# Binding an exposed strand on a tail fiber protein

An exposed protein strand poses a double chemical problem. Its backbone needs hydrogen bonds to replace any water a binder displaces, while its mixture of greasy and polar side chains needs suitable neighbors. Here the target is a tail fiber protein, possibly just one domain, and its partner is a 68-residue minibinder.

Target sequence: MSKSNTYENDLMLFTFNATAISGIGGNLFISLHSADVGEDGNQTTSEISYTGYSRVSIPRDNTGWTVVGNNAVNAAQILFGNCTGGTATATHWAIGTSSTGAGKVLYKGALNSSLAISLNIQPIIGANALSISED

Starting binder: QKKKEYPLQVRLNFSEKDSKRKIRRLVRKAIRETKKAFKKYKKDPEKLFREVLRDIKKNKGSIHFYGV

In silico complex, binder last:
């Protein structure tokens, strides 16, 4: 798991220049990718596509995320759309700021294994399974 | 701190409208194509097929599978 370069710069500007972080609304959006998004990528970089796919919206509050110490986990299951056509292979995830389009990637990471997605497969990240730590 | 792996899970979505022939074919395809998620059914694909049919009858056509 890692932050994007853009978000790292946001944090430095916030911390040392008191510059508010812009572009993060009331929800975070979880996306699936066929390769590492990269330090300079956005949420469309290597994003998978299949009929029924969309990013999953999670409230940016304590109903969406459990934060203890330096760790956050998704409070509830993340249910991606059921595949009704096409195919994709997911290998990485990202958390970003937009429901569609480039947005700003905040965090990104690898899945524990690849998932081939085809007709009637619905990808799921279980409750508490997406874990983000600052160290 | 060690990073926890993020398990991706799958759900097979069938309904009462799907034929048994279609369900069996797609179940076998899912085992072949997403083998880590369905590892425990690799030697007995008919077991997953029977579980899908049971879940359709019991739960209105949805079952959960984990890729652990």
């Amino acid at each position: 798991m890692s932050k994007s370069n853009t978000y790292e710069n946001d944090l430095m500007l916030f911390t040392f220049n008191a510059t508010a972080i812009s572009g993060i609304g009331g929800n975070l959006f979880i996306s699936l990718h066929s390769a590492d998004v990269g330090e300079d990528g956005n949420q469309t970089t290597s994003e998978i596509s299949y009929t029924g796919y969309s990013r999953v919206s999670i409230p940016r509050d304590n109903t969406g995320w459990t934060v203890v110490g330096n760790n956050a986990v998704n409070a509830a299951q993340i249910l991606f759309g059921n595949c009704t056509g096409g195919t994709a292979t997911a290998t990485h995830w990202a958390i970003g700021t937009s429901s569609t389009g480039a947005g700003k990637v905040l965090y990104k990471g690898a899945l524990n294994s690849s998932l081939a997605i085809s007709l009637n497969i619905q990808p799921i990240i279980g409750a508490n399974a997406l874990s983000i730590s600052e160290d | 701190q060690k990073k926890k792996e993020y398990p991706l899970q799958v759900r097979l979505n069938f309904s009462e409208k799907d034929s048994k022939r279609k369900i069996r074919r797609l179940v076998r395809k899912a085992i072949r194509e997403t083998k880590k998620a369905f590892k425990k059914y690799k030697k007995d694909p008919e077991k997953l097929f029977r579980e899908v049919l049971r879940d359709i009858k019991k739960n209105k056509g949805s079952i959960h599978f984990y890729g652990v």

All structures and binding changes described here are computational predictions, not observations. Each mutant is made from, and compared with, the template: the best binder so far. Mutations always belong to the binder, and residues numbered above 68 to the target.

## Mutant 1

With Tyr6→Thr, Val10→Asn and Arg11→Leu, predicted binding is weaker than the template's. In the template, Tyr6 lies against target Trp93, Leu130 and Ser131, strand residue Val10 against Leu115 and Ile121, and Arg11 along Gln122 and Ile124. The mutant cannot be placed reliably, so lost hydrophobic contact is only a possible cause.

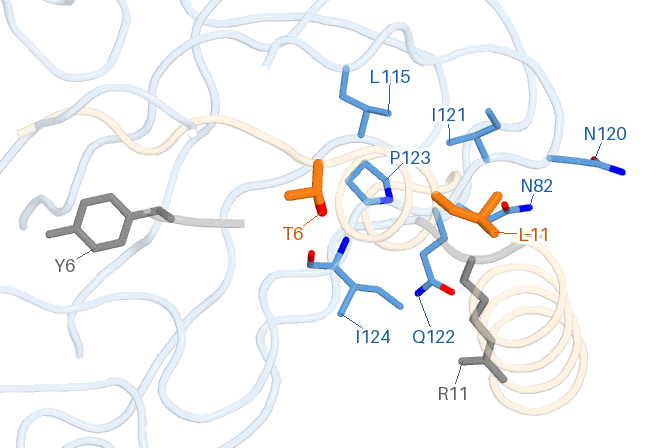
Tyr6→Thr and Arg11→Leu overlaid on the template's pose near target Ile121, Gln122 and Ile124, with old side chains gray, new ones orange and target residues blue. These views use one predicted model apiece and draw its polar contacts as dashes; some don't hold up in repeat predictions, and the text doesn't count them.

## Mutant 2

With Lys3→Met, Leu26→Met and His64→Leu in place, the binder is expected to bind worse. Originally, helix residue Leu26 meets target Leu119, His64 grazes Gln77 and Ile124, and Lys3 has no lasting partner. The new arrangement is uncertain, leaving the cause open.

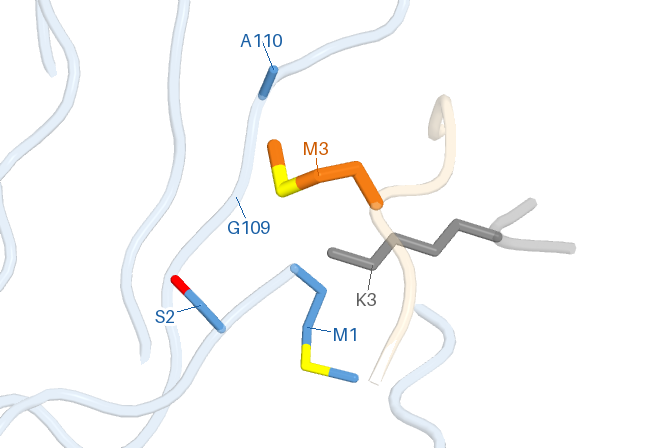
Lys3→Met overlaid on the template's pose, with target Met1, Ser2, Gly109 and Ala110.

## Mutant 3

All told, the Gln1→His, Tyr6→Phe, Asn13→Ser mutant is predicted to bind more weakly. Gln1 has no stable contact, but Tyr6 hydrogen-bonds to the target's Ser131 backbone, and Asn13 to Asn82, Asn120 and Gln122. Removing a hydroxyl and shortening Asn13 may cost polar contacts, though no dependable structure shows this.

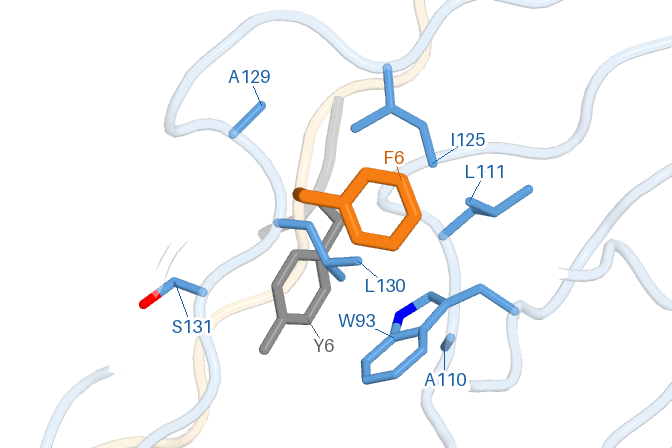
Tyr6→Phe near target Trp93, Leu130 and Ser131.

## Mutant 4

Gln9→Met with Ala30→Val likely disfavors complex formation in the model. Gln9 pairs with target Ile124, and its side chain makes a hydrogen bond to the backbone of target Gly126 that methionine is unlikely to replace. Valine adds bulk where Ala30 skims Ile121. With the mutant's position unresolved, neither change can be blamed alone.

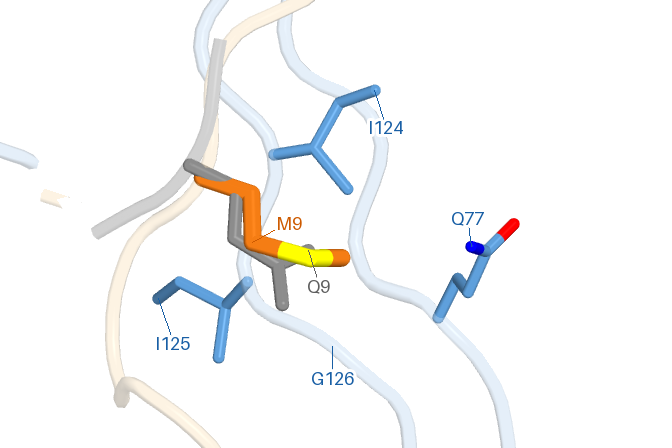
Gln9→Met near target Gln77, Ile124 and Gly126.

## Mutant 5

Against the template, the Leu8→Ala, Arg11→Lys mutant has weaker computed binding. Leu8 sits among target Leu111, Leu115 and Pro123, a nonpolar patch that alanine probably covers poorly. Lysine keeps arginine's charge but changes its shape. No trustworthy pose emerges, and the starting binder remains the template.

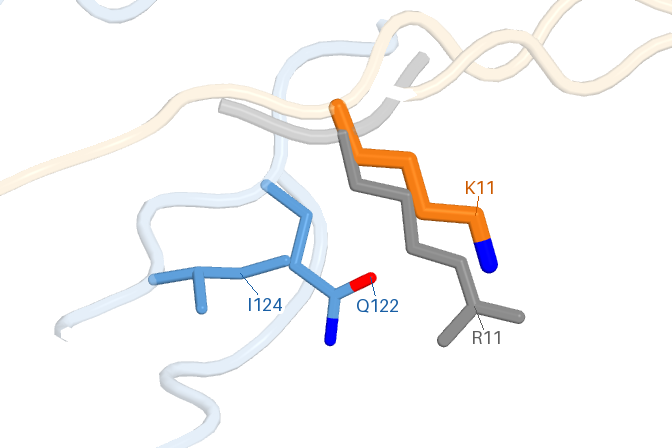
Arg11→Lys beside target Gln122 and Ile124.

## Mutant 6

With Leu26→Val and Thr34→His, the binder is expected to bind about the same. Thr34 rests on target Leu115 and Ala116; histidine gives up Leu115 but hydrogen-bonds to the Ala116 backbone. The binder shifts, and Val26 touches Asn120 as well as Leu119. These exchanges may offset one another, and the template stays.

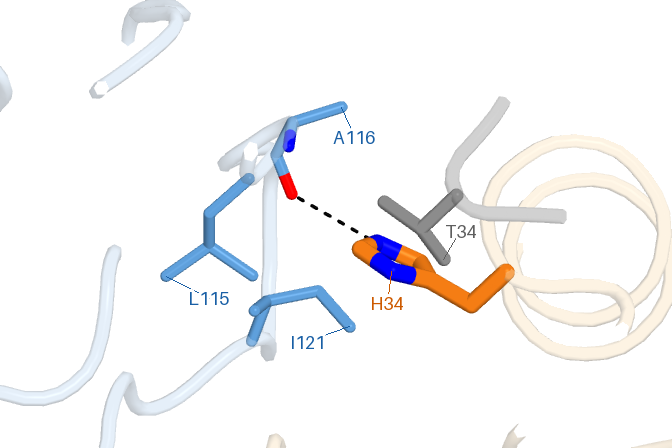
Thr34→His near target Leu115, Ala116 and Ile121.

## Mutant 7

Overall, the Thr34→Asn, His64→Gly mutant is predicted to bind more strongly. Asn34 also trades target Leu115 for a hydrogen bond to the Ala116 backbone, Gly64 drops histidine's marginal contacts, and Leu26 gains Asn120. Mutant 6 makes a similar bond without benefit, so that bond alone seems insufficient. This mutant becomes the template.

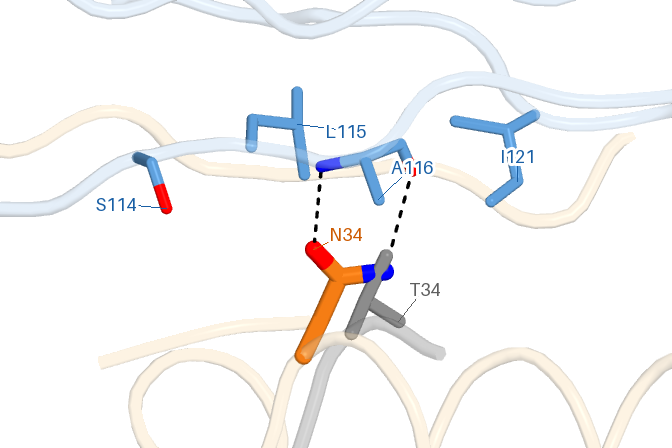
Thr34→Asn near target Ser114, Leu115 and Ala116.

## Mutant 8

Leu8→Met likely leaves modelled complex formation unaffected. The flexible, nonpolar methionine retains target Leu111 and Leu115 and also reaches Ile125. Extra reach brings no clear advantage, so Leu8 stays.

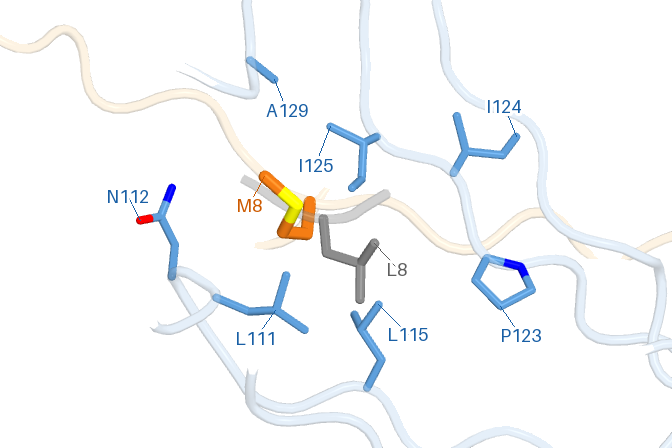
Leu8→Met among target Leu111, Leu115 and Ile125.

## Mutant 9

Compared with the template, the Leu26→Val, Glu33→Asp, Asn34→His mutant is predicted to bind far more tightly. The shorter Asp33 settles against target Ala116, which glutamate only brushes, and His34 keeps the backbone bond there. As the binder shifts, Val26 releases Leu119, while binder Lys22 meets it and hydrogen-bonds to Asn120. Tyr6 and Val10 lose some contacts.

A better-seated helix may explain the gain. Only Asp33 and Gly64 distinguish this sequence from mutant 6, suggesting that one or both matter. All three mutations enter the template.

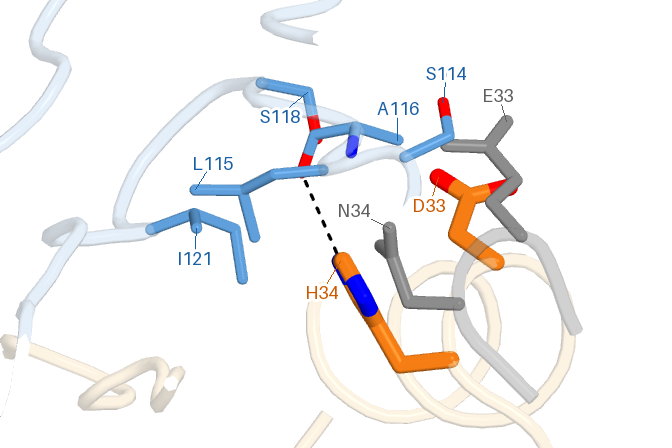
Asn34→His and Glu33→Asp near target Leu115, Ala116 and Ser118.

## Mutant 10

With Leu8→Met, Val10→Leu and His34→Gln in place, expected binding is about the same. Met8 spreads farther along the target strand, Leu10 adds Leu115, and Gln34 preserves the Ala116 bond. However, binder Asn13 loses hydrogen bonds to Asn82 and Gln122, perhaps cancelling the added packing. The template is unchanged.

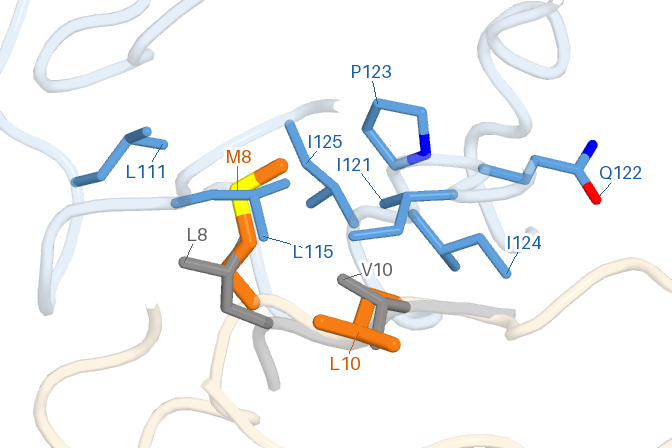
Leu8→Met and Val10→Leu near target Leu111, Leu115 and Ile121.

## Mutant 11

All told, the Gln9→Met mutant binds more strongly in the prediction. Both residues pair with the backbone of target Ile124 and lie against it, so the contacts do not explain the difference. Nonpolar methionine may simply suit isoleucine better. Met9 joins the template, despite its showing in mutant 4, where the background and accompanying mutation differ.

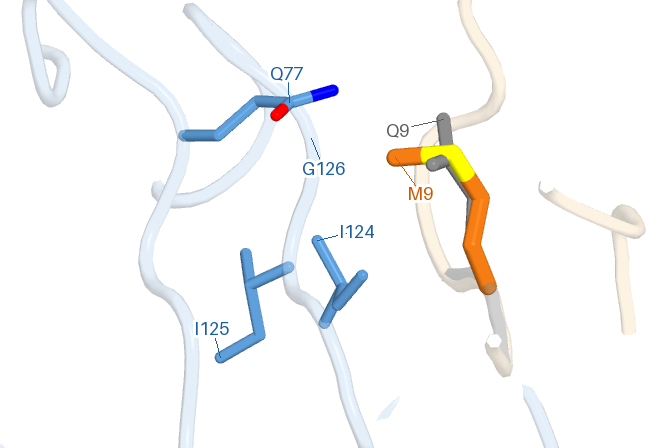
Gln9→Met beside target Ile124, Ile125 and Gly126.

## Mutant 12

Leu8→Met with Lys42→Glu is predicted to disfavor complex formation sharply. Position 8 exchanges target Leu115 for Ile124 and Ile125, and binder Pro7 loses its backbone bond to Gly126. Position 42, in the second helix, makes no steady contact either way. Since Met8 is tolerated earlier, an indirect effect of the charge reversal is possible. Neither is kept.

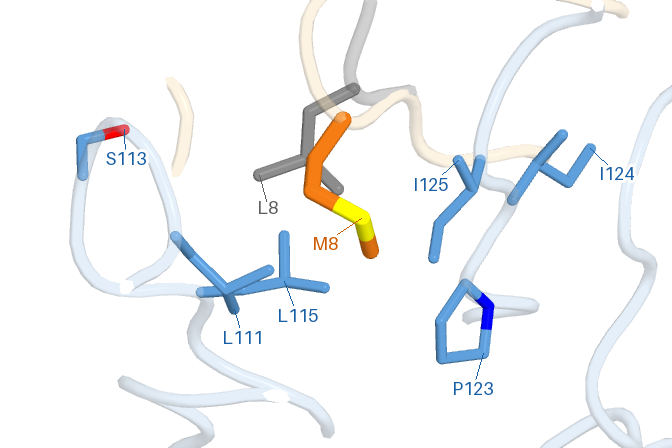
Leu8→Met near target Leu111, Leu115, Ile124 and Ile125.

## Mutant 13

Next to the template, the Lys3→Phe, Leu8→Met, Met9→Gln mutant has far weaker computed binding. Phe3 finds new contacts around target Trp93, and Met8 broadens its reach. But Gln9 retains only backbone pairing with Ile124, and binder Lys22 loses its Asn120 bond. Reversing the position 9 gain probably contributes, and the template stands.

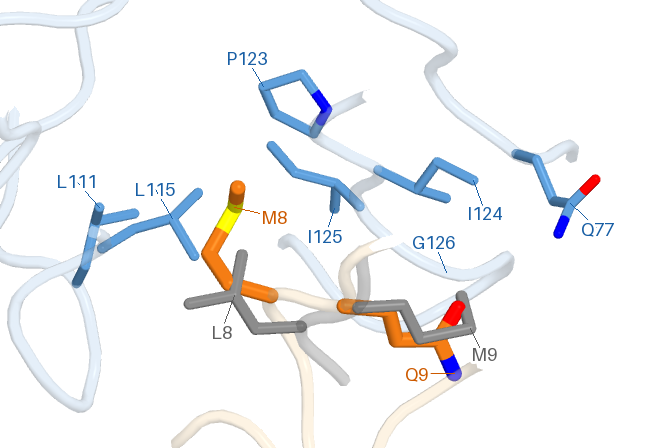
Leu8→Met and Met9→Gln near target Leu111, Leu115 and Ile124.

## Mutant 14

With Arg11→Pro, the binder is expected to bind much worse. Arg11 pairs backbone to backbone with target Gln122. Proline lacks an amide hydrogen and fits strands poorly, so it probably disrupts this pairing, although the mutant has no reliable placement. Arg11 stays.

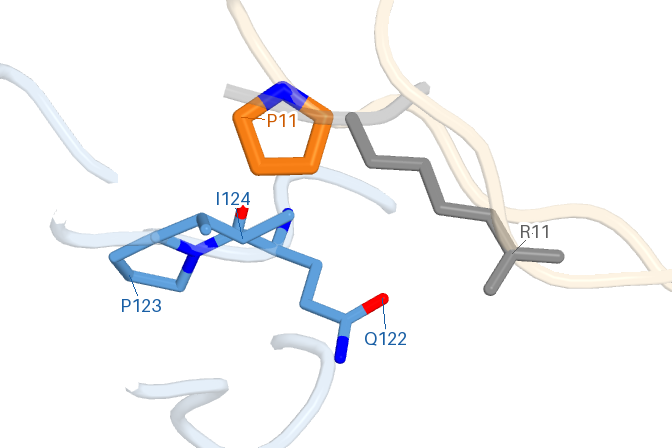
Arg11→Pro overlaid on the template's pose beside target Gln122, Pro123 and Ile124.

## Mutant 15

On balance, the Ala30→Val mutant is predicted to bind no differently. Valine turns the helix's glancing contact with target Ile121 into a fuller one, while binder His34 gains Leu115 and Val68 loses it. The bulk appears tolerable here, but is not adopted.

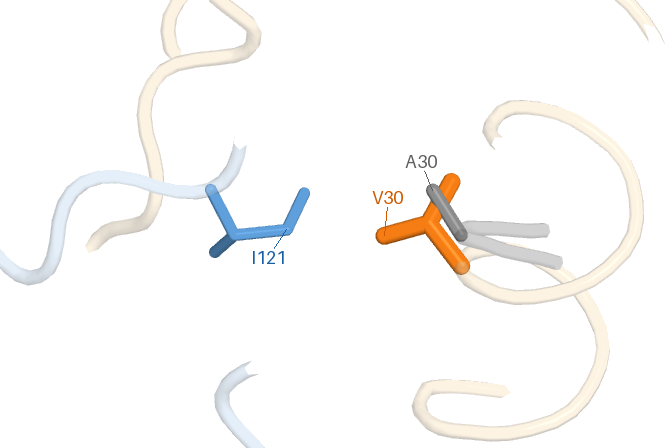
Ala30→Val beside target Ile121.

## Mutant 16

Together, Met9→Ser, Asn13→Pro and Lys22→Leu strongly disfavor modelled complex formation. Serine offers target Ile124 little nonpolar surface, proline cannot reproduce Asn13's hydrogen-bond network, and leucine cannot replace Lys22's bond to Asn120. Any could matter, and no credible pose separates them. The template is retained.

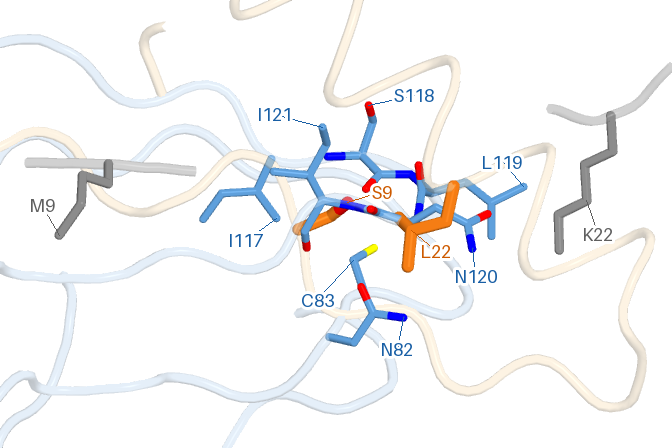
Met9→Ser and Lys22→Leu overlaid on the template's pose, with target Asn82, Leu119 and Asn120.

## Mutant 17

The Val26→Ile mutant and the template are predicted to bind about equally. The extra carbon reaches target Leu119 while keeping Asn120, but binder Lys22 loses its hydrogen bond to Asn120. This looks like an even trade, and Val26 remains.

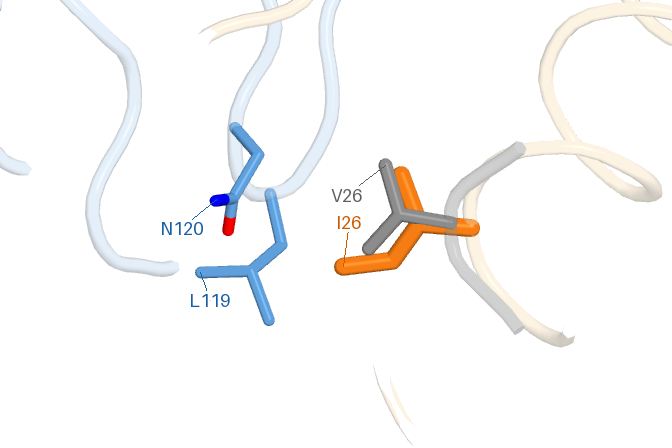
Val26→Ile beside target Leu119 and Asn120.

## Mutant 18

With Asp33→Leu and His34→Trp in place, expected binding is far worse. Leu33 scarcely reaches target Ala116, and bulky Trp34 leaves it to lean on Leu115 and bond to the Ser114 backbone. Binder Lys22 also loses its Asn120 bond. Losing the hold on Ala116 plausibly contributes, and neither mutation is kept.

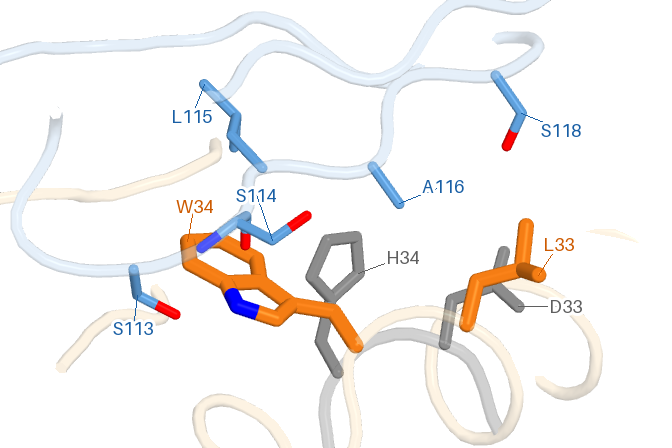
His34→Trp and Asp33→Leu near target Ser114, Leu115 and Ala116.

## What this target wants

The best design is mutant 11, predicted to bind far better than the start. It carries Gln9→Met, Leu26→Val, Glu33→Asp, Thr34→His and His64→Gly, and its interface is modelled with confidence.

Final binder: QKKKEYPLMVRLNFSEKDSKRKIRRVVRKAIRDHKKAFKKYKKDPEKLFREVLRDIKKNKGSIGFYGV

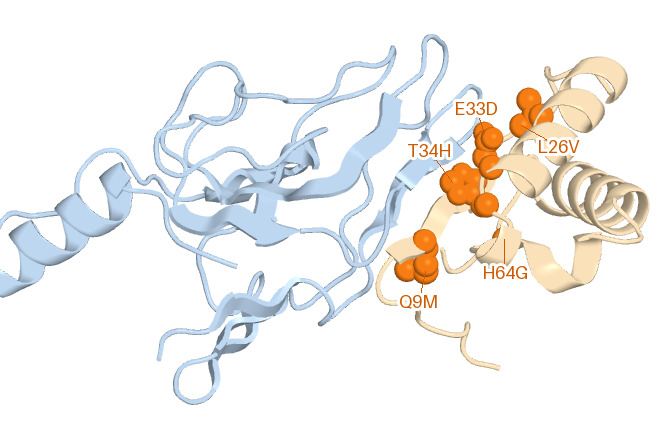
The final complex, with the target pale blue, the binder pale orange and side chains that differ from the start as orange spheres.

The predictions favor a binder strand whose backbone pairs through positions 7, 9, 11 and 13 with target Gly126, Ile124, Gln122 and Asn120. Nonpolar side chains accompany it: Leu8 against Leu111 and Leu115, Met9 against Ile124, and Val10 against Ile121. Only Met9 has an individually isolated benefit.

Beside that strand, the favored design uses polar Asn13 and Lys22 for hydrogen bonds around target Asn120, with a medium-sized hydrophobic residue at position 26. At target Ala116, it places a short Asp33 and a hydrogen-bonding side chain such as His34.

The predictions argue against proline in the paired strand. Less certainly, because these mutations come in combinations, they discourage shrinking Leu8, making Val10 polar, replacing Asn13, reversing the charge of Lys42, or putting large hydrophobic residues at 33 and 34. Extra contacts alone do not ensure better predicted binding.